Side-chain swaps in a minibinder against a 3'-5' exoribonuclease domain

The target is an Rv2179c-like 3'-5' exoribonuclease domain-containing protein from Alphaproteobacteria, possibly just one domain of it: MSDTPLEPIFIVTDIEADGPTPLHSSMLSFASVAIEADGTPHGEFEAQLTPRPDRKPDETTMEWWATQPEAWAATTANAEDPAVVMPRFADWVESLPGPKVFVAAPMIFDGLWMDHYLDEFAGTRVLGGPFKSRQIFKGGGVCLYTMAGTLRGVPYLDWGMSKLPAEFYGHIAHTHKAIDDARGFAHVLVELFKISRALPPITGSKSDFR

The starting binder has 67 residues: GPPGFDDPDVTPEDFRALMEEARAKYGVPKSASSPQDENDPNAVGRAAYLKQLLDELRAARRAERER

The site centers on a helical stretch of the target from Glu59 to Thr67, with Trp72 nearby. It offers acidic side chains at Glu59 and Glu63 and nonpolar surface at Met62, Trp64, Trp65 and Ala66. The binder's three helices face this stretch, while its N-terminal loop reaches the target's Pro106 and Gly160 to Ser162. Every structure and binding effect described here is a computed prediction, and none has been measured. Each step alters the working design, meaning the best so far, and is compared with it. Swapped residues always belong to the binder.

Step 1. Asp6 to Asn, Arg23 to Asn and Arg46 to Asn are together predicted to be severely damaging. Asp6, in the N-terminal loop, hydrogen-bonds to the backbone of the target's Met161 and Ser162. Arg23 in helix 1 forms salt bridges with the target's Glu59 and Glu63, and Arg46 in helix 3 also pairs with Glu63. Asparagine is neutral and much shorter than arginine, so lost charge pairing is a plausible cause. The variant cannot be placed reliably on the target, and the three effects cannot be separated. The starting binder remains the working design.

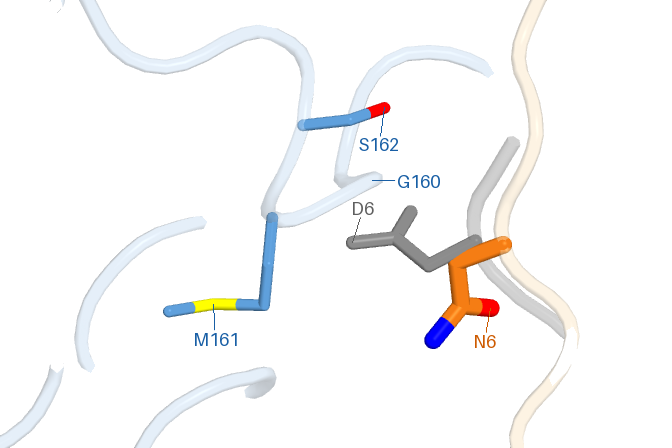
Asp6 to Asn by the target's Gly160, Met161 and Ser162, with the variant laid onto the earlier pose, the old side chain in gray, the new in orange and target residues in blue. Each close-up shows one of several predicted models, with close polar atoms joined by dashes; some don't hold up in repeat predictions, and the text doesn't count them.

Step 2. With Phe15 to His and Gln36 to Tyr, the modelled interaction gets much weaker. Phe15 in helix 1 lies against the target's Thr60, Glu63 and Trp64, whereas Gln36 in helix 2 only grazes Pro69 and Trp72. Histidine's smaller, more polar ring may cover the Trp64 patch poorly, though the bulky tyrosine could also be responsible. No dependable binding geometry emerges, and both swaps are dropped.

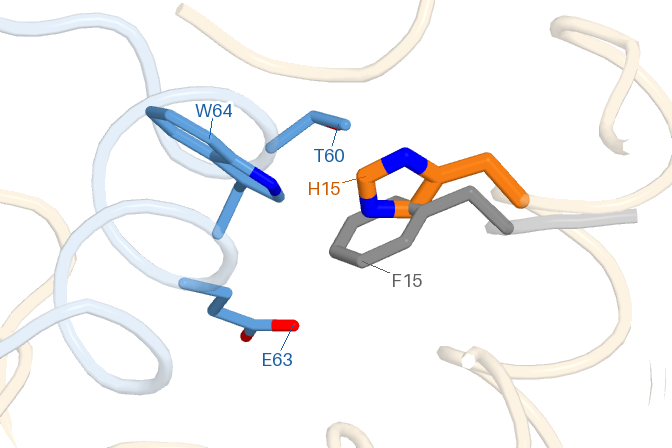
Phe15 to His, shown with the target's Thr60, Glu63 and Trp64.

Step 3. The variant carrying Arg23 to Gln, Ser33 to Arg and Arg46 to Tyr scores far below the working design. Neither glutamine nor tyrosine can reproduce the arginine salt bridges to the target's glutamates. A new arginine at position 33 of helix 2, where serine only brushes the target's Pro57 and Met62, does not appear to compensate. The variant's placement is uncertain, and it is set aside.

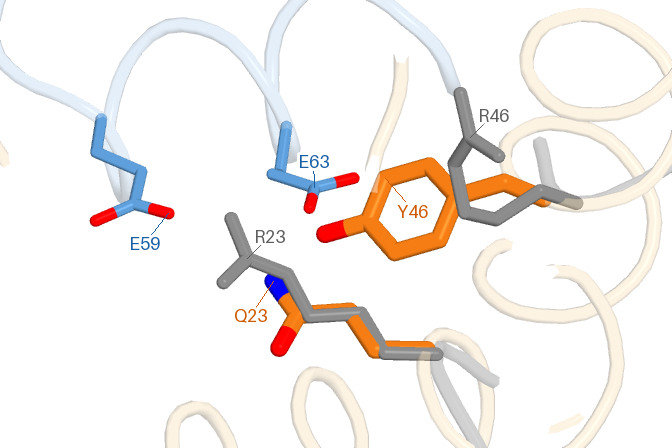
Arg23 to Gln and Arg46 to Tyr near the target's Glu59 and Glu63, with the variant overlaid on the earlier pose.

Step 4. Asp7 to His, Arg46 to Glu and Leu54 to Glu are predicted to be highly damaging as a set. Asp7 in the loop has no lasting contact with the target, and Leu54 in helix 3 hardly reaches Thr67. The charge reversal at position 46 is the obvious suspect, since it would put an acid where arginine paired with the target's Glu63. Without a trustworthy model of the complex, that remains a guess. None of the swaps is kept.

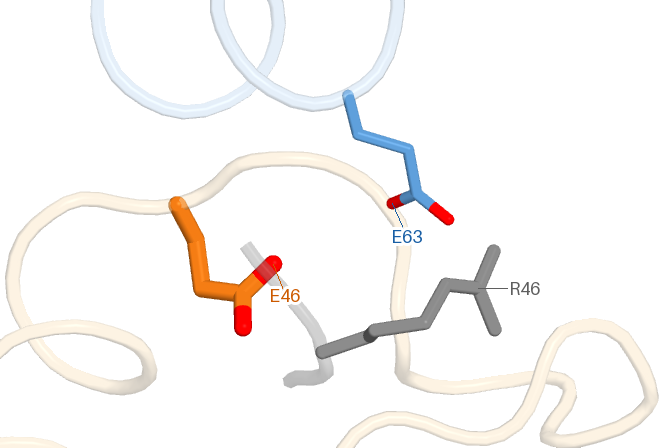
Arg46 to Glu beside the target's Glu63, with the variant superimposed on the earlier pose.

Step 5. After Phe5 to Tyr, Asp6 to Ser and Arg23 to Glu, the modelled interaction gets weaker. Phe5 rests on the target's Pro106, but Tyr5 finds no stable partner. Ser6 keeps the hydrogen bond from its own backbone to the target's Ser162 and loses the rest of the aspartate's contacts. Glu23 sits close to the target's Glu63, replacing attraction with likely repulsion. Elsewhere, the binder's Pro2 takes over from Pro3 on the target's Trp64 and also meets Thr61, while the binder's Ala32 reaches Glu59. These gains seem too small to cover the losses, and the working design stands.

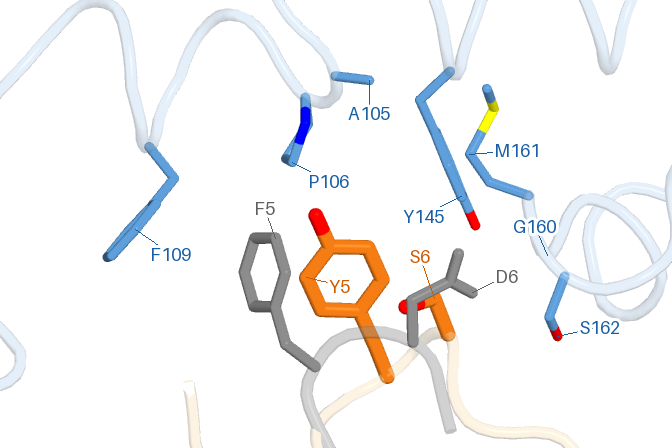
Asp6 to Ser and Phe5 to Tyr among the target's Ala105, Pro106, Phe109, Tyr145, Gly160, Met161 and Ser162.

Step 6. Combining Gly1 to Ile, Pro35 to Tyr and Lys51 to Gln gives a design that scores well below the working design. Pro35 in helix 2 nestles among the target's Met62, Trp65, Ala66 and Trp72, a space that may be too tight for tyrosine. Lys51 in helix 3 leans on the target's Thr67, and the terminal Gly1 scarcely meets Glu16. The variant has no well-defined position on the target, so crowding is only an inference. All three swaps are discarded.

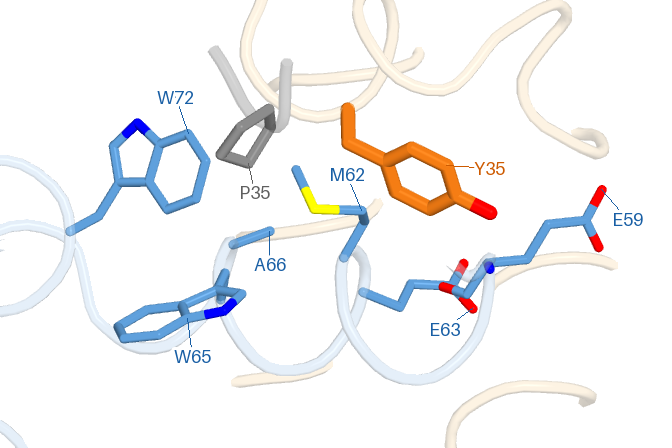
Pro35 to Tyr with the target's Glu59, Met62, Glu63, Trp65, Ala66 and Trp72.

Step 7. Ala47 to Lys, on its own, is predicted to be very damaging. Ala47 in helix 3 sits against the target's Ala66, and two methyl side chains allow helices to approach closely. A long, charged lysine probably cannot fit there without pushing them apart, although no reliable complex is available to show it. Alanine stays.

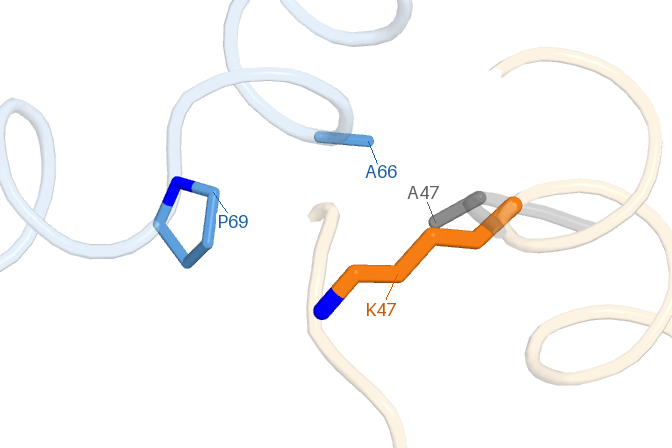
Ala47 to Lys next to the target's Ala66 and Pro69.

Step 8. Asp7 to Ser makes the modelled interaction much weaker. Asp7 holds no persistent contact with the target, yet the variant cannot be docked with any certainty. The contacts do not explain this, though the aspartate might help shape the binder's loop. It also means that the Asp7 swap could have contributed in step 4. Asp7 is retained.

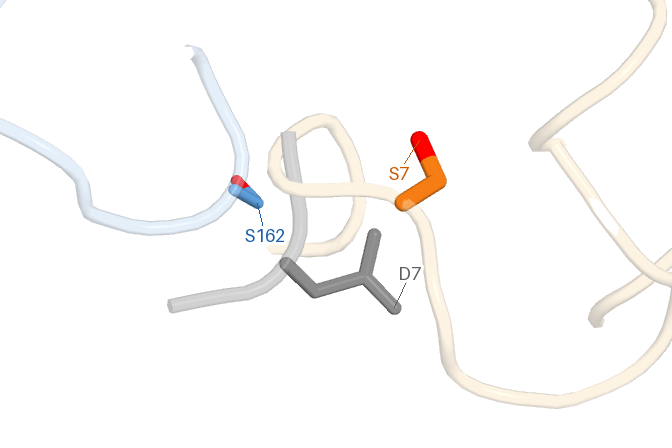
Asp7 to Ser near the target's Ser162, with the variant placed on the earlier pose.

Step 9. Ala32 to Lys is predicted to be advantageous. In helix 2, both the old and the new side chain only skim the target's Pro57 and Met62, so direct contacts do not account for the gain. Extra positive charge near an acidic stretch of the target may help from a distance. The Lys32 variant becomes the working design.

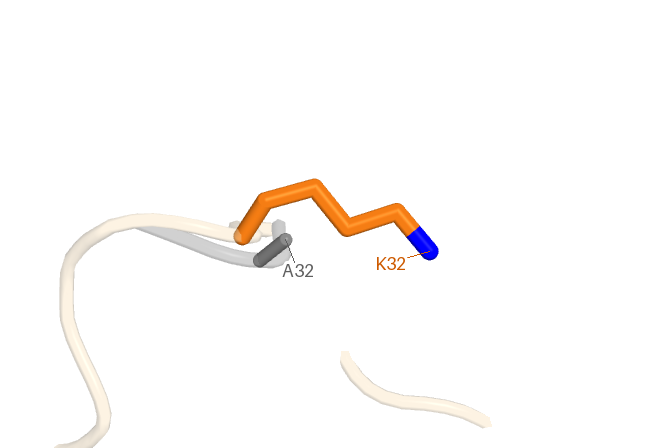
Ala32 to Lys, with no target residue near enough to be drawn.

Step 10. Phe5 to Met with Ser33 to Asp scores far below the new working design. In that design, Phe5 lies against both Pro106 and Tyr145 of the target. Met5 leaves them for Phe109, giving up the flat ring that suits stacking on proline and tyrosine. Asp33 remains on the fringe by the target's Pro57 and Met62, but brings negative charge toward an acidic region. Either swap could be costly, and neither is carried forward.

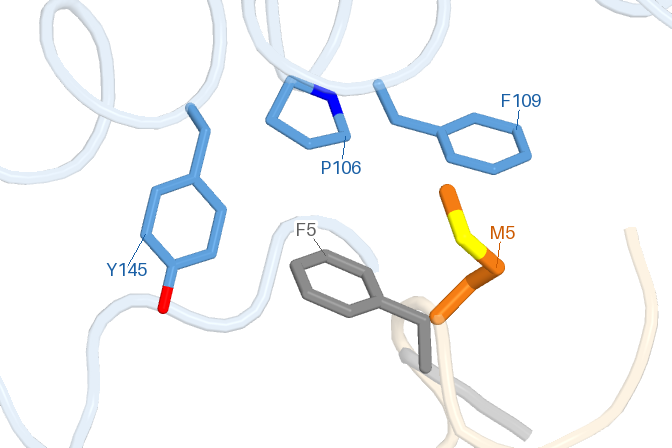
Phe5 to Met with the target's Pro106, Phe109 and Tyr145.

Step 11. When Pro35 to Ala is made alone, the modelled interaction weakens sharply. The proline ring fits against the target's Met62, Trp65, Ala66 and Trp72. Alanine makes only glancing contact with Met62 and Ala66 and reaches neither tryptophan. The likely cost is that this hydrophobic patch is left largely uncovered. The working design keeps its proline.

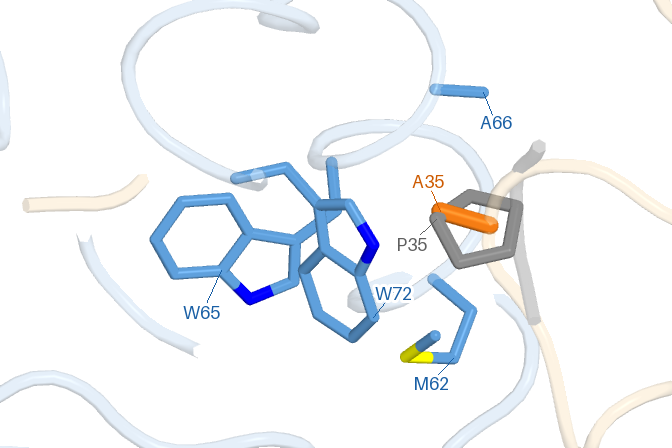
Pro35 to Ala facing the target's Met62, Trp65, Ala66 and Trp72.

Step 12. Pro2 to Leu and Lys32 to Leu are jointly predicted to be damaging. Pro2 has no regular partner in the working design, while Leu2 reaches the target's Phe109, and the binder's Gly1 gains a backbone hydrogen bond to the target's Ile15. Leu32 now presses on the target's Glu59, where lysine only skirted Pro57 and Met62. Added contact need not help: a greasy side chain replacing a positive one beside a carboxylate may be a poor trade. The swaps are not tested apart here, and both are dropped.

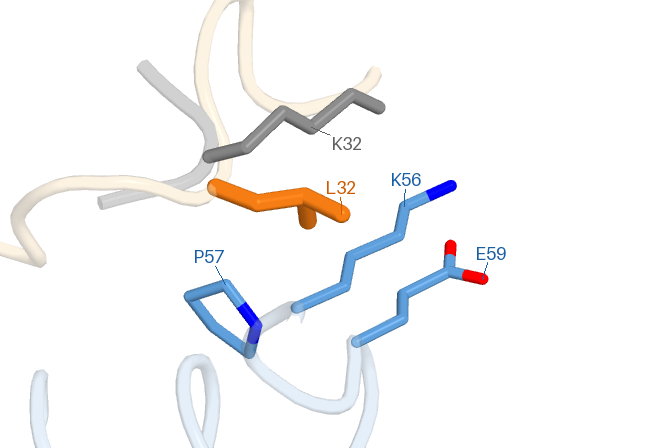
Lys32 to Leu by the target's Lys56, Pro57 and Glu59.

Step 13. The single swap Arg46 to His scores far below the working design. Arg46 by now has only marginal contact with the target's Glu63, so a lost salt bridge cannot fully explain why the variant has no dependable placement. Histidine is shorter and mostly neutral, and the arginine may matter through longer-range attraction or by supporting the binder's fold. Either would fit the other variants that replace it. Arg46 stays.

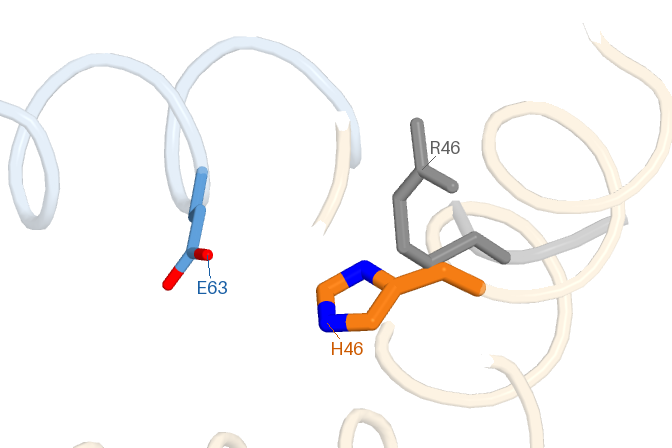
Arg46 to His near the target's Glu63.

Step 14. With Phe15 to Tyr, Met19 to Arg and Gln36 to Leu, the modelled interaction gets stronger. Tyr15 preserves the ring's packing on the target's Thr60 and Trp64 and adds hydrogen bonds to their backbone. Arg19 in helix 1 lies along Thr60 and Glu63 as methionine did, and adds a salt bridge to Glu63. Leu36 gives up glutamine's hydrogen bond to the target's Pro69 backbone and its contact with Trp72, settling on Ala66. The first two swaps add polar bonds without sacrificing packing, an appealing explanation, though no swap can be credited alone. All three enter the working design.

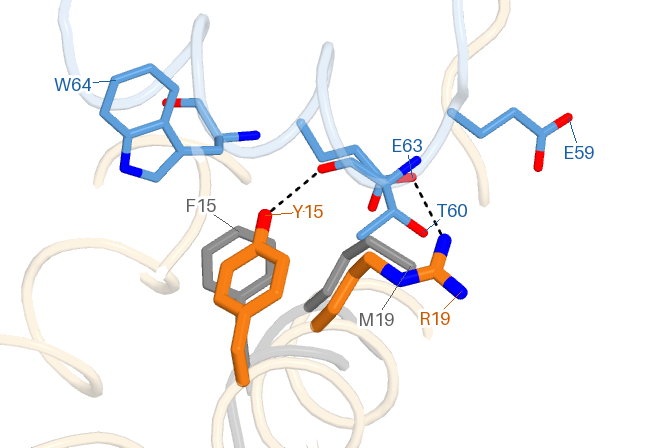
Phe15 to Tyr and Met19 to Arg against the target's Glu59, Thr60, Glu63 and Trp64.

Step 15. Pro8 to Ser, Tyr15 to His and Lys51 to Thr are predicted to be strongly damaging in combination. Pro8 in the loop rests on the target's Ser162, and Lys51 on Thr67. Histidine lacks the reach and hydroxyl of Tyr15, so it would probably lose the backbone hydrogen bonds at the target's Thr60 and Trp64. As in step 2, a His15 variant cannot be positioned reliably, but again other swaps accompany it. The working design is unchanged.

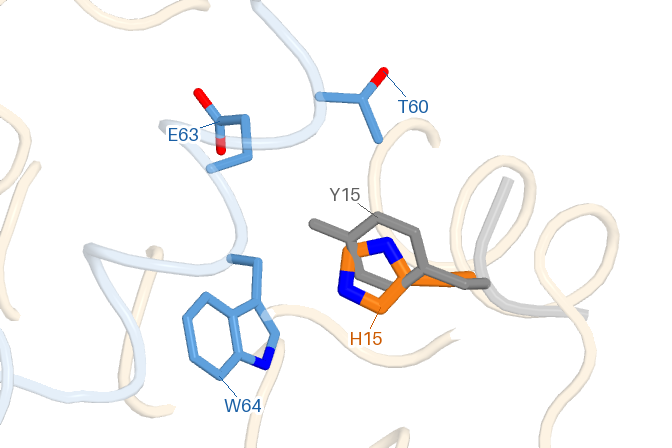
Tyr15 to His alongside the target's Thr60, Glu63 and Trp64.

Step 16. Tyr15 to Trp, Arg19 to Lys and Lys51 to Arg yield a variant that scores far below the working design. Trp15 lies on the target's Glu63 and Trp64 but loses the packing on Thr60 and tyrosine's backbone hydrogen bonds. Lys19 still pairs with Glu63 and hydrogen-bonds to Thr60, and Arg51 still meets Thr67. Other binder residues shift: Pro29 leaves Glu63, Pro35 trades Trp65 for Glu63, Leu36 gains Met62 and Trp72, and Lys32 loses the salt bridge it has by now formed with Glu59. The larger ring may be disturbing the fit, although it is not tested alone. These swaps are not kept.

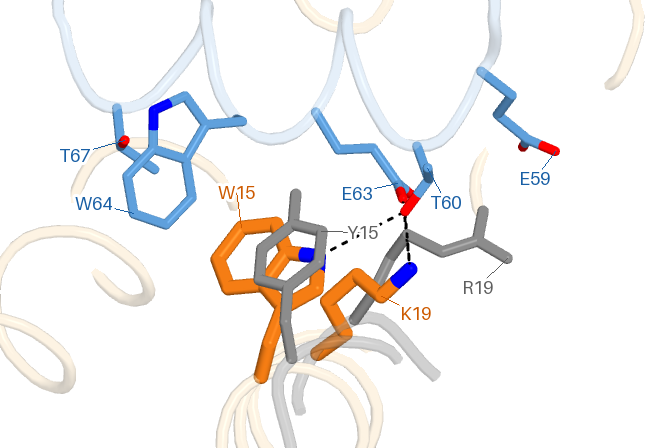
Tyr15 to Trp and Arg19 to Lys with the target's Glu59, Thr60, Glu63, Trp64 and Thr67.

Step 17. Lys32 to Ala together with Pro35 to Ala is predicted to be advantageous. Ala32 gives up the salt bridge and tucks against the target's Pro57, Glu59 and Met62. Ala35 sits on Met62 and Glu63, while the binder's Leu36 spreads onto Met62, Trp65 and Trp72. This suggests why Pro35 to Ala fares differently than in step 11: leucine is now present to cover the patch that proline vacates, and two small side chains may let helix 2 settle closer. The pair joins the working design.

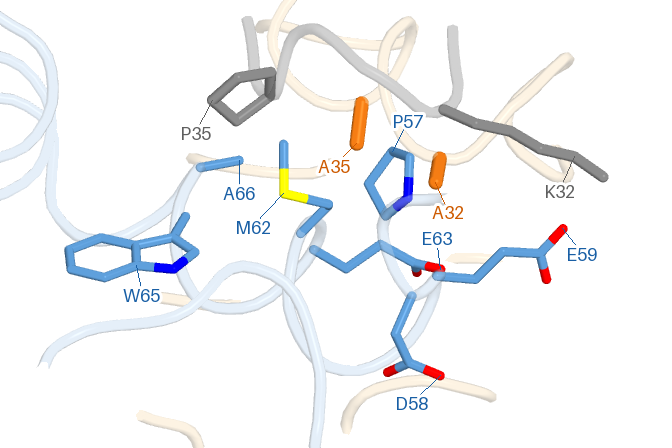
Pro35 to Ala and Lys32 to Ala by the target's Pro57, Asp58, Glu59, Met62, Glu63, Trp65 and Ala66.

Step 18. Ala32 to Leu leaves the modelled interaction much weaker. Leucine still touches the target's Pro57 and Glu59 but loses Met62. The binder's Ala35 also comes away from Glu63, and its Leu36 from Trp65. A branched side chain seems to prop helix 2 off the surface, without the flexibility or favorable charge that lysine offered. Ala32 is retained.

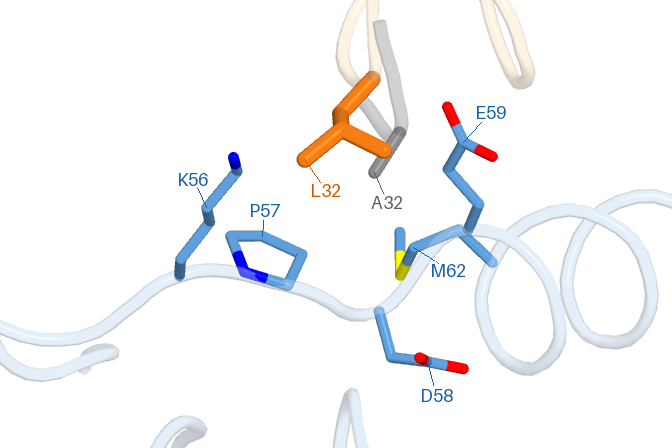
Ala32 to Leu with the target's Lys56, Pro57, Asp58, Glu59 and Met62.

The best design overall comes from step 17. It scores far above the start, and its interface is predicted with confidence. It carries Phe15 to Tyr, Met19 to Arg, Pro35 to Ala and Gln36 to Leu, with position 32 back at its original alanine.

Final sequence: GPPGFDDPDVTPEDYRALREEARAKYGVPKSASSALDENDPNAVGRAAYLKQLLDELRAARRAERER

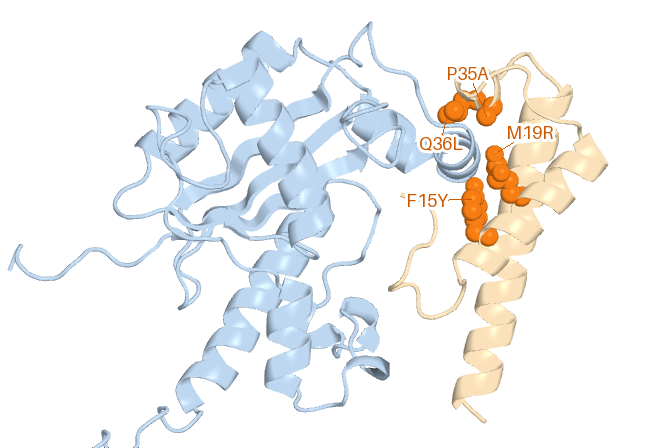
The whole final complex, with the target in pale blue, the binder in pale orange and side chains that differ from the start as orange spheres.

The predictions favor a binder that meets the target's Glu59 and Glu63 with positive charge, supplied by Arg19 and Arg23, with Arg46 kept despite its fading contact. At binder position 15 they favor tyrosine, which both packs on the target's Thr60 and Trp64 and hydrogen-bonds to their backbone. The target's Met62, Trp65, Ala66 and Trp72 call for hydrophobic cover, from either Pro35 or, in the best design, Leu36 helped by alanines at 32 and 35. Helix 3 is best left with a small Ala47 against the target's Ala66, and with Leu50 and Lys51 on Thr67. In the loop, the favored designs keep Phe5 on the target's Pro106 and Tyr145, Asp6 at the backbone of Met161 and Ser162, and Asp7 for reasons the contacts do not reveal.

The same predictions argue against leucine at 32, lysine at 47 and shrinking Pro35 with no neighbor to take its place. Acids facing the target's glutamates, histidine or tryptophan at 15 and tyrosine at 35 also look best avoided, though that evidence comes only from combined swaps.